# Side-chain replacements in a minibinder against a Laroyevirus minor tail protein

The target was the minor tail protein of an unclassified Laroyevirus, possibly just one domain of it. All structures and binding effects described here were predicted by computation, not measured.

Target sequence: MSHDANPVRAAYVKQYAVEGAEVHYLHPHGKVRGVITRTTDASVWVKLELPGGQAPTFRFTQRETGEYVMSGKGKYGPTLNFTADPKYYGTL

Starting binder sequence: MKYSISEIIKAYDEAQKRLEKIIDKNDEKLLELYEEVEDSDDLEDAINKVIKRAEDYSDEIRREFISFLILMYIVQNAFFGMSFEELKKEIQ

Here is the predicted structure of the unmutated complex.
């Protein structure tokens, strides 16, 4: 219950979740740049540019709080930061 | 012989593409299963959801889901378990 549903924030964040959008995944060892390649109502697929040149695609699903978390990592995994969003996760 | 992280990521990408084609050719039911599996706590839980729905799908579809899930888990655990310097060395 510590992260209550927030439909206004969820709708706000979703406007940035479009194909071609640049995102950053906040890995514990640093930011990983990615590009959204596919979307559904609840999810985005992000091609994450790993060190060394490979770029696997991972699915991220929007929580009720509005945050996008990586599928398979549970409810509290690291989230996406949308580069175009001036308010989301320290975008300046 | 053991596979490199780079070979595993490539196998993951290929499995993901095959599964996406299957989902795209089938109705909302497979997309719903894909989304349910994404809410899983871990790989065992995810595989159990696929197995419990065995009567709803062909053996081939079920095997494609399980193959994708295993590879996704391996790639994600490597990604979180390695520093970026280690990833650079392993991903060539």
């Amino acid at each position: 219950m510590s992260h209550d549903a927030n439909p206004v924030r969820a709708a706000y964040v979703k406007q940035y979740a479009v194909e071609g959008a640049e995102v950053h995944y906040l890995h514990p060892h640093g930011k990983v740049r990615g590009v959204i390649t596919r979307t559904t109502d609840a999810s985005v697929w992000v091609k994450l540019e790993l060190p060394g040149g490979q770029a696997p695609t991972f699915r991220f699903t929007q929580r009720e709080t509005g945050e996008y978390v990586m599928s398979g990592k549970g409810k509290y995994g690291p989230t996406l930061n949308f580069t175009a969003d001036p308010k989301y996760y320290g975008t300046l | 012989m053991k596979y490199s992280i780079s070979e595993i990521i490539k196998a993951y990408d290929e499995a993901q593409k095959r599964l996406e084609k299957i989902i795209d050719k089938n109705d909302e039911k497979l997309l719903e299963l894909y989304e349910e599996v994404e809410d899983s706590d871990d790989l065992e839980d995810a595989i159990n959801k696929v197995i419990k729905r065995a009567e709803d799908y062909s053996d081939e579809i079920r095997r494609e889901f399980i193959s994708f899930l295993i590879l996704m888990y391996i790639v994600q655990n490597a990604f979180f378990g390695m520093s970026f310097e280690e990833l650079k060395k392993e991903i060539q």

The 92-residue binder lay across the target's strands and neighbouring loops. Its helix 1 followed target residues Gln54 to Phe58, while Tyr34 and Glu38 of helix 2 met target Trp45 and Arg59. In helix 4, Phe79 rested on a largely hydrophobic patch including target Tyr25, Leu48 and Leu50. Helix 5 reached the target loops around His29 and Pro51.

Each variant was built on the baseline, the best design up to that point, and compared with it.

## 1. Phe84→Asn

Phe84, in binder helix 5, packed against target His27, His29, Gly30, Val32 and Pro51. With Phe84→Asn the design ranked higher and became the baseline.

Asn84 lay against target His29 and hydrogen-bonded to its backbone. A small amide probably suited this loop's available backbone groups better than a ring that could not pair with them, despite touching fewer residues.

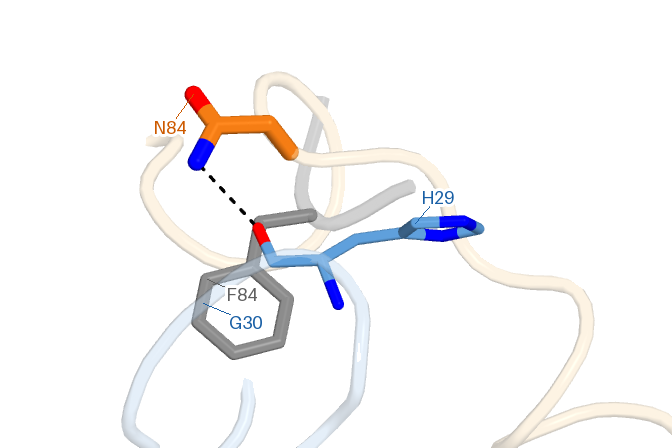
Binder Phe84→Asn beside target His29 and Gly30, with the old binder overlaid on the new pose, the old side chain gray, the new one orange and target residues blue. Here and below, any dashes link polar atoms that lie close in one sampled model; the text counts only contacts that most of the models share.

## 2. Asp39→Tyr

Asp39, in a binder loop, formed a salt bridge with target Arg59 and a hydrogen bond with Ser71. Asp39→Tyr left the ranking about level and was not kept.

The tyrosine packed on target Arg63 instead, and binder Tyr34 moved from target Trp45 to Arg59. New packing may have offset the lost polar contacts.

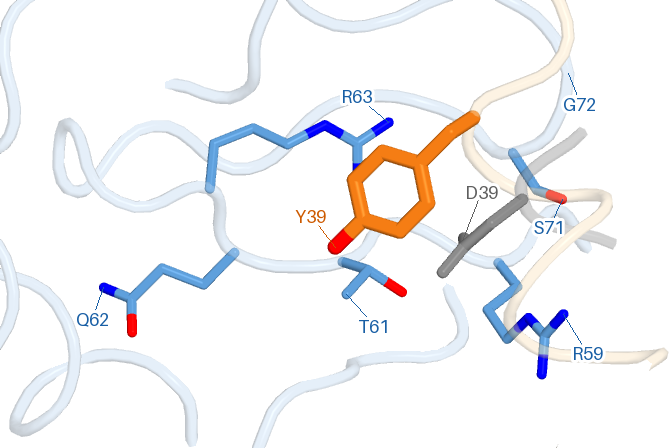
Binder Asp39→Tyr among target Arg59, Arg63 and Ser71.

## 3. Tyr12→Leu/Asp41→His

In binder helix 1, Tyr12 hydrogen-bonded to the backbone of target Thr57 and packed on Phe58. Loop residue Asp41 only grazed target Lys73 and Gly74. The double replacement ranked far lower and was dropped.

No reliable pose emerged. Leucine lacks both the ring and the hydroxyl that tyrosine used, making it the likelier cause, though neither replacement was tested alone.

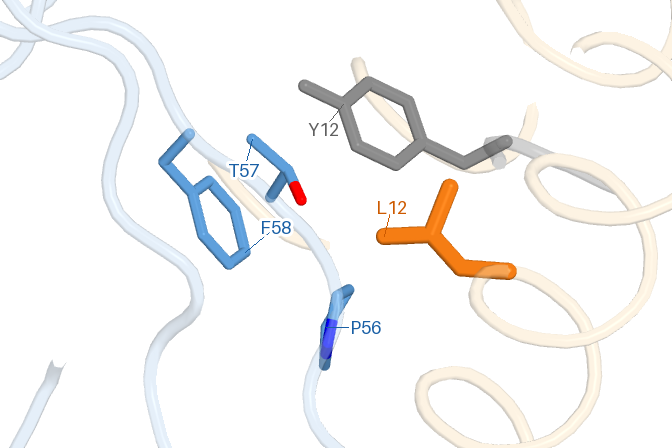
The site of binder Tyr12→Leu, with target Pro56, Thr57 and Phe58.

## 4. Ser6→Pro

Ser6, in binder helix 1, touched target Gln54 and hydrogen-bonded to it through its own backbone. After Ser6→Pro the modelled interaction was essentially unchanged, and the baseline stood.

Proline, which has no backbone NH, kept the packing without the hydrogen bond. That bond was apparently dispensable.

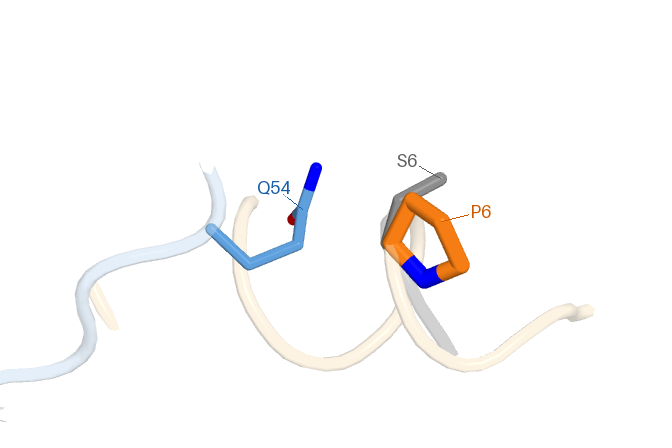
Binder Ser6→Pro next to target Gln54.

## 5. Ser6→Lys/Gln92→Ser

This variant paired another replacement of binder Ser6, beside target Gln54, with one at terminal Gln92, which had no lasting target contact. The modelled interaction became much weaker, so neither was kept.

Lys6 packed on Gln54 without the hydrogen bond, and Ser92 stayed free. Elsewhere, binder Phe79 lost target Tyr25 and His27. Since proline had shed the same bond harmlessly, the local contacts did not explain the drop.

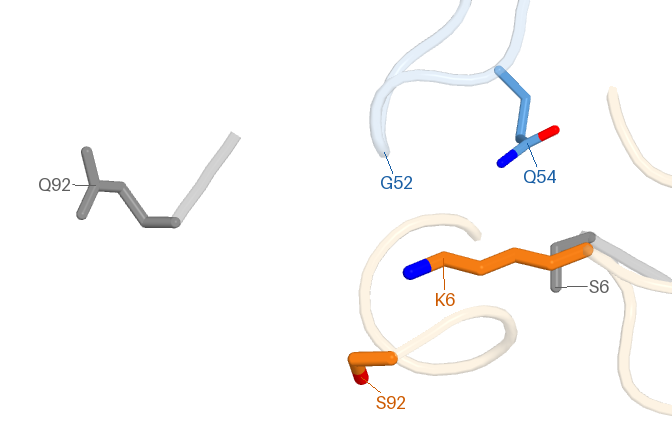
Binder Ser6→Lys/Gln92→Ser, with target Gly52 and Gln54.

## 6. Phe79→Ile/Lys88→Arg

Binder Phe79 touched target Tyr25, His27, Val32, Leu48, Leu50, Phe58 and Met70, while Lys88 in helix 5 just brushed Pro51. The pair ranked about the same as the baseline and was set aside.

Ile79 reached only target Leu50 and Phe58, and Arg88 settled against Pro51. Either the large ring mattered less than its reach suggested, or the arginine compensated.

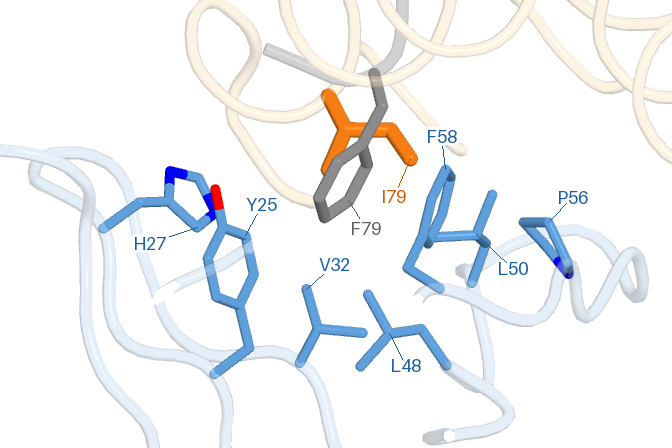
Binder Phe79→Ile among target Tyr25, His27, Leu48, Leu50 and Phe58.

## 7. Phe80→Tyr

Phe80, in binder helix 4, lay against target Lys73 and Pro78. Phe80→Tyr made no appreciable difference to the ranking and was not adopted.

Tyr80 kept both contacts, added target Pro28 and made a backbone hydrogen bond to His27. The site seemed to accept either ring, with little use for the hydroxyl.

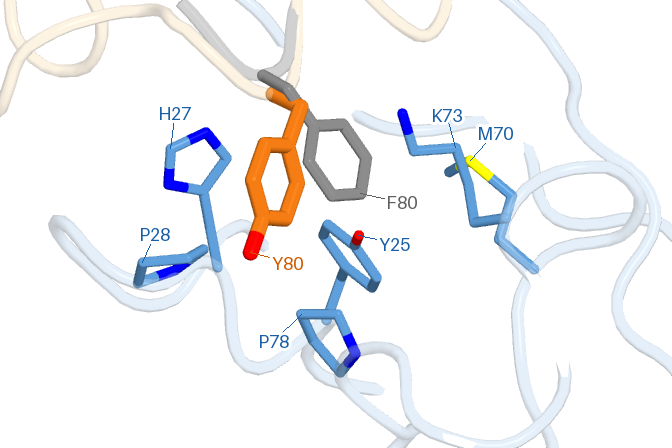
Binder Phe80→Tyr near target His27, Pro28, Lys73 and Pro78.

## 8. Phe79→Ile/Ile91→Leu/Gln92→Ser

Binder Phe79 still covered the hydrophobic patch, Ile91 in helix 5 touched target Gly52, and Gln92 was free. Replacing all three strengthened the modelled interaction, giving a new baseline.

Ile79 and Leu91 both packed on target Leu50, Leu91 also met Pro51, and Ser92 skimmed Pro51 and Gly52. Binder Phe80 gained target His27 and Leu48, former partners of Phe79. The hydrophobic side chains may have shared the patch more comfortably, but no single replacement could be credited.

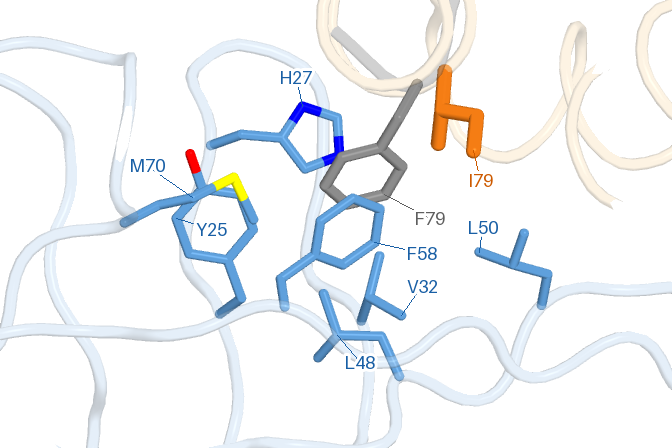
Binder Phe79→Ile with target Tyr25, His27, Leu48, Leu50 and Met70.

## 9. Lys10→Ser/Ser40→Arg/Gln76→Phe

Binder Lys10 lightly touched target Gln54, as Ser40 did Gly72 and Gly74. Gln76, in helix 4, packed on target Phe58, Met70 and Lys73 and hydrogen-bonded to the Ser71 backbone. The variant ranked much lower and was discarded.

Ser10 gained a hydrogen bond to Gln54, and Arg40 hardly engaged the target. Phe76 kept Met70 and Lys73 but lost Phe58 and the backbone bond. Removing that amide was a plausible cause, though it was not isolated.

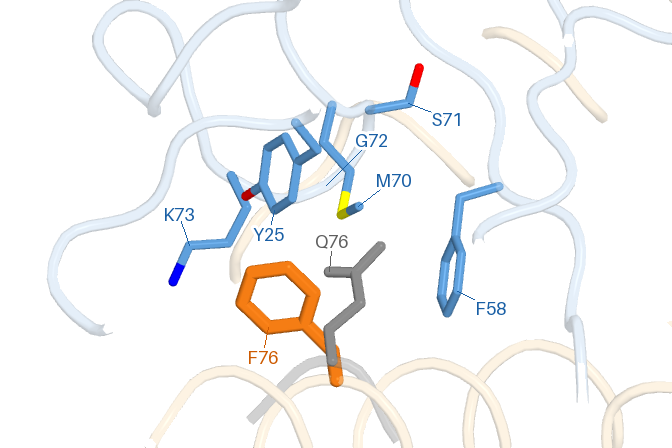
Binder Gln76→Phe among target Phe58, Met70, Ser71 and Lys73.

## 10. Lys10→Glu/Tyr12→Phe/Leu91→His

Binder Lys10 sat at the fringe of target Gln54, Tyr12 touched Pro56 and Phe58 and bonded to the Thr57 backbone, and Leu91 covered Leu50 and Pro51. The modelled interaction weakened, and the baseline stayed.

The pose shifted. Glu10 remained peripheral, Phe12 kept the packing without the hydrogen bond, and His91 made no stable contact. The missing hydroxyl, the lost hydrophobic contact or both could have been responsible.

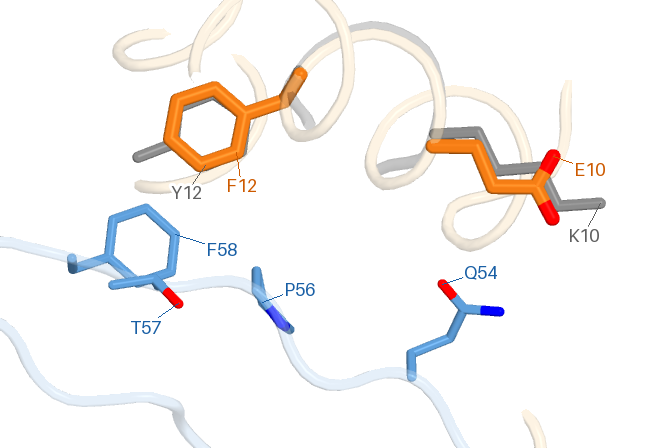
Binder Tyr12→Phe and Lys10→Glu along target Gln54, Pro56, Thr57 and Phe58.

## 11. Gln16→Ser/Lys88→Phe/Leu91→Val

Gln16, in binder helix 1, hydrogen-bonded to the backbone of target Thr57. Binder Lys88 and Leu91 both rested on target Pro51, and Leu91 on Leu50 too. The combination ranked far lower and was not carried forward.

Ser16 and Val91 lost steady contact, probably being too short, and Phe88 turned toward target Gly30 and Lys31. With both helices giving up contacts, the cost could not be apportioned.

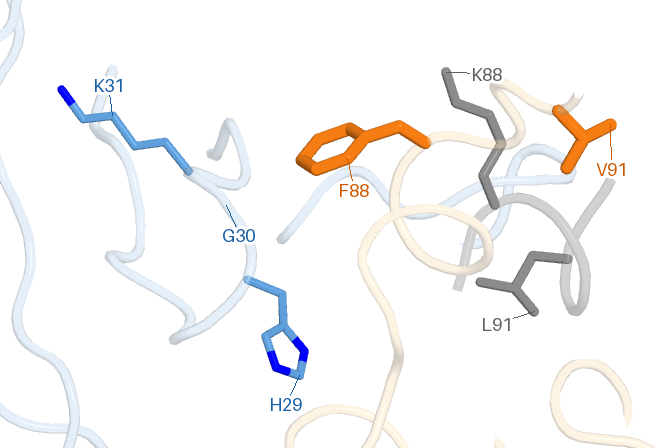
Binder Lys88→Phe/Leu91→Val with target His29, Gly30 and Lys31, the old binder overlaid on the new pose.

## 12. Lys10→Arg/Glu38→Val

Binder Lys10 made only glancing contact with target Gln54, whereas Glu38 in helix 2 packed on target Arg59 and formed a salt bridge with it. This variant ranked higher and took over as the baseline.

Arg10 stayed marginal. Val38 still packed on Arg59, and its backbone hydrogen-bonded to that of target Gly72. Binder Asp39 gained hydrogen bonds to target Thr61 and Ser71. Better seating of this segment may have outweighed the salt bridge, although Arg10 could also have contributed.

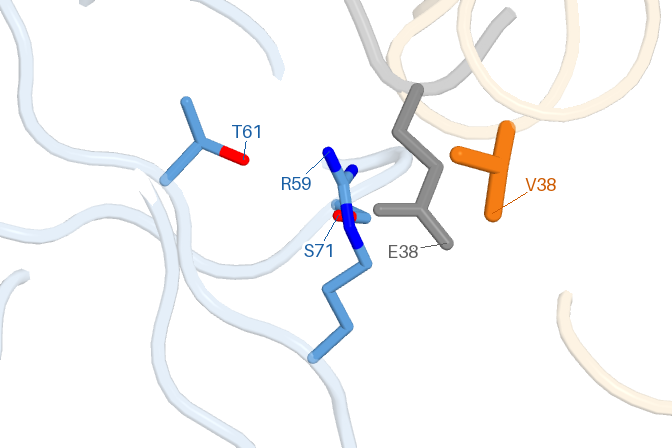
Binder Glu38→Val near target Arg59, Thr61 and Ser71.

## 13. Asn84→Phe

Binder Asn84 was by now hydrogen-bonded to the backbone of target Lys31. Restoring phenylalanine made the modelled interaction much weaker, so asparagine stayed.

Phe84 reached only target Pro51, and binder Phe80 lost target Leu48. Together with variant 1, this suggested that the position was better used for hydrogen bonding to the target backbone than for packing.

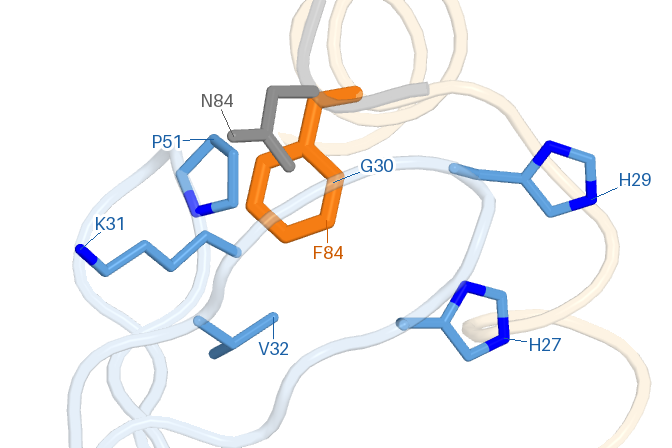
Binder Asn84→Phe near target His29, Lys31 and Pro51.

## 14. Asp13→Trp/Gln16→Tyr

In binder helix 1, Asp13 lay on target Pro56 and Gln16 bonded to the Thr57 backbone. With both replaced, the design ranked far below the baseline and was abandoned.

The prediction gave no dependable pose. Two bulky rings on one helix face may have crowded the target strand, but there were no contacts to confirm this.

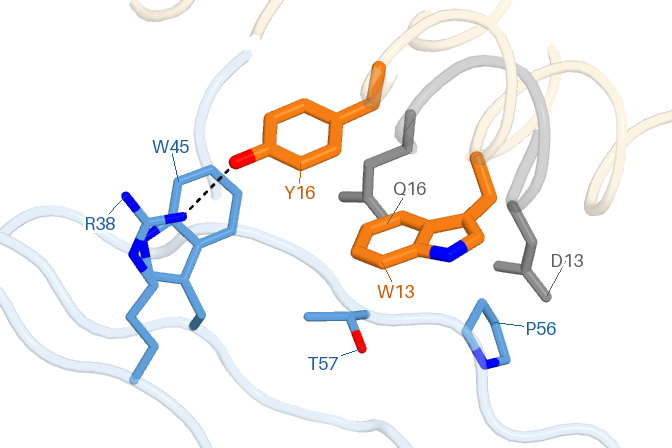
The sites of binder Asp13→Trp/Gln16→Tyr, with target Arg38, Trp45, Pro56 and Thr57.

## 15. Val38→Lys/Asp42→Asn

Binder Val38 packed on target Arg59 and shared a backbone hydrogen bond with Gly72, while loop residue Asp42 had no persistent contact. The modelled interaction grew stronger, and both replacements entered the baseline.

Lys38 packed on target Thr61, and Asn42 brushed Gly72. Binder Asp39 lost its salt bridge to target Arg59, but binder Lys25 and Asn26 gained hydrogen bonds to target Arg38. The benefit may have come from this wider rearrangement.

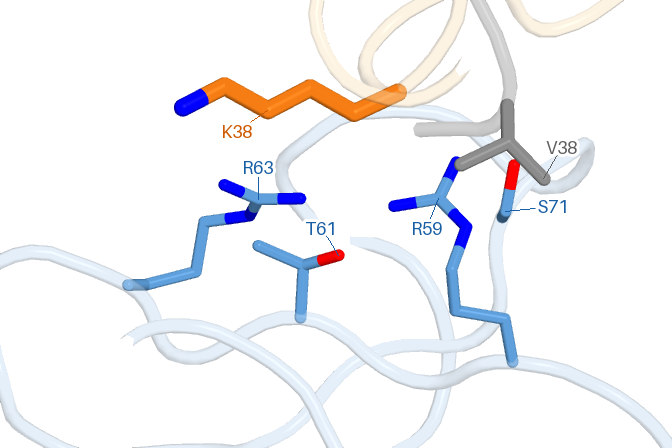
Binder Val38→Lys near target Arg59, Thr61 and Arg63, the old binder overlaid on the new pose.

## 16. Lys38→Glu

Binder Lys38 rested on target Thr61. Lys38→Glu, which restored the starting residue, ranked lower and was not kept.

The salt bridge to target Arg59 returned, while binder Lys25 and Asn26 lost their hold on target Arg38. This single replacement showed that lysine was preferred to glutamate, perhaps because the salt bridge favored a placement that sacrificed other contacts.

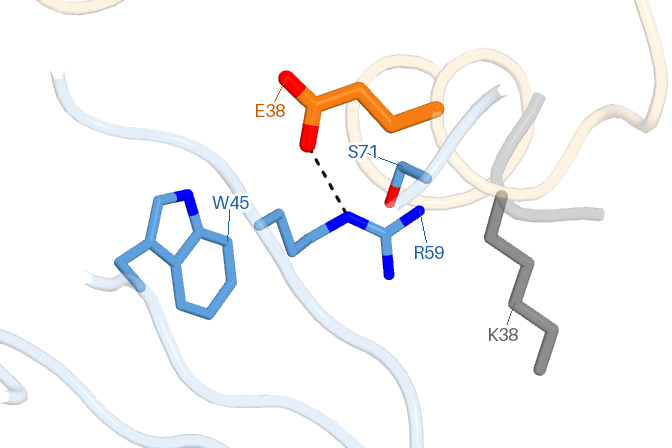
Binder Lys38→Glu with target Trp45, Arg59 and Ser71.

## The resulting design and what the target favored

The best design was variant 15, carrying Lys10→Arg/Glu38→Lys/Asp42→Asn/Phe79→Ile/Phe84→Asn/Ile91→Leu/Gln92→Ser. It ranked far higher than the start, with a confidently predicted interface.

Final binder sequence: MKYSISEIIRAYDEAQKRLEKIIDKNDEKLLELYEEVKDSDNLEDAINKVIKRAEDYSDEIRREFISFLILMYIVQNAIFGMSNEELKKELS

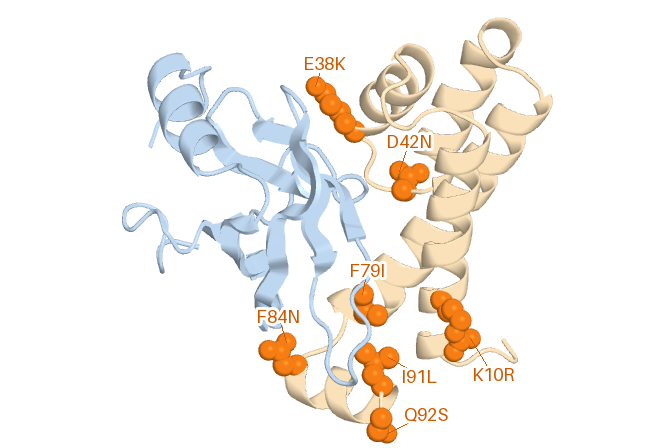
The whole final complex, with the target pale blue, the binder pale orange and side chains that differ from the start as orange spheres.

The predictions favored polar binder side chains that paired with the target backbone: Tyr12 and Gln16 at Thr57, Gln76 at Ser71, and Asn84 at the His29 to Lys31 segment. The evidence was direct for Asn84, while the others were replaced only in combinations, all of which ranked lower.

Between these anchors, the favored design placed an aromatic ring at binder position 80 against target Tyr25, His27, Leu48, Phe58 and Met70. Aliphatic Ile79 and Leu91 covered target Leu50, with Leu91 also on Pro51. At binder position 38, lysine was preferred to glutamate despite the nearby target Arg59.

The predictions argued against phenylalanine at binder position 84 and glutamate at 38. Less directly, they disfavored paired bulky rings at 13 and 16, a short or polar residue at 91, and removing the hydrogen-bonding groups at 12, 16 and 76.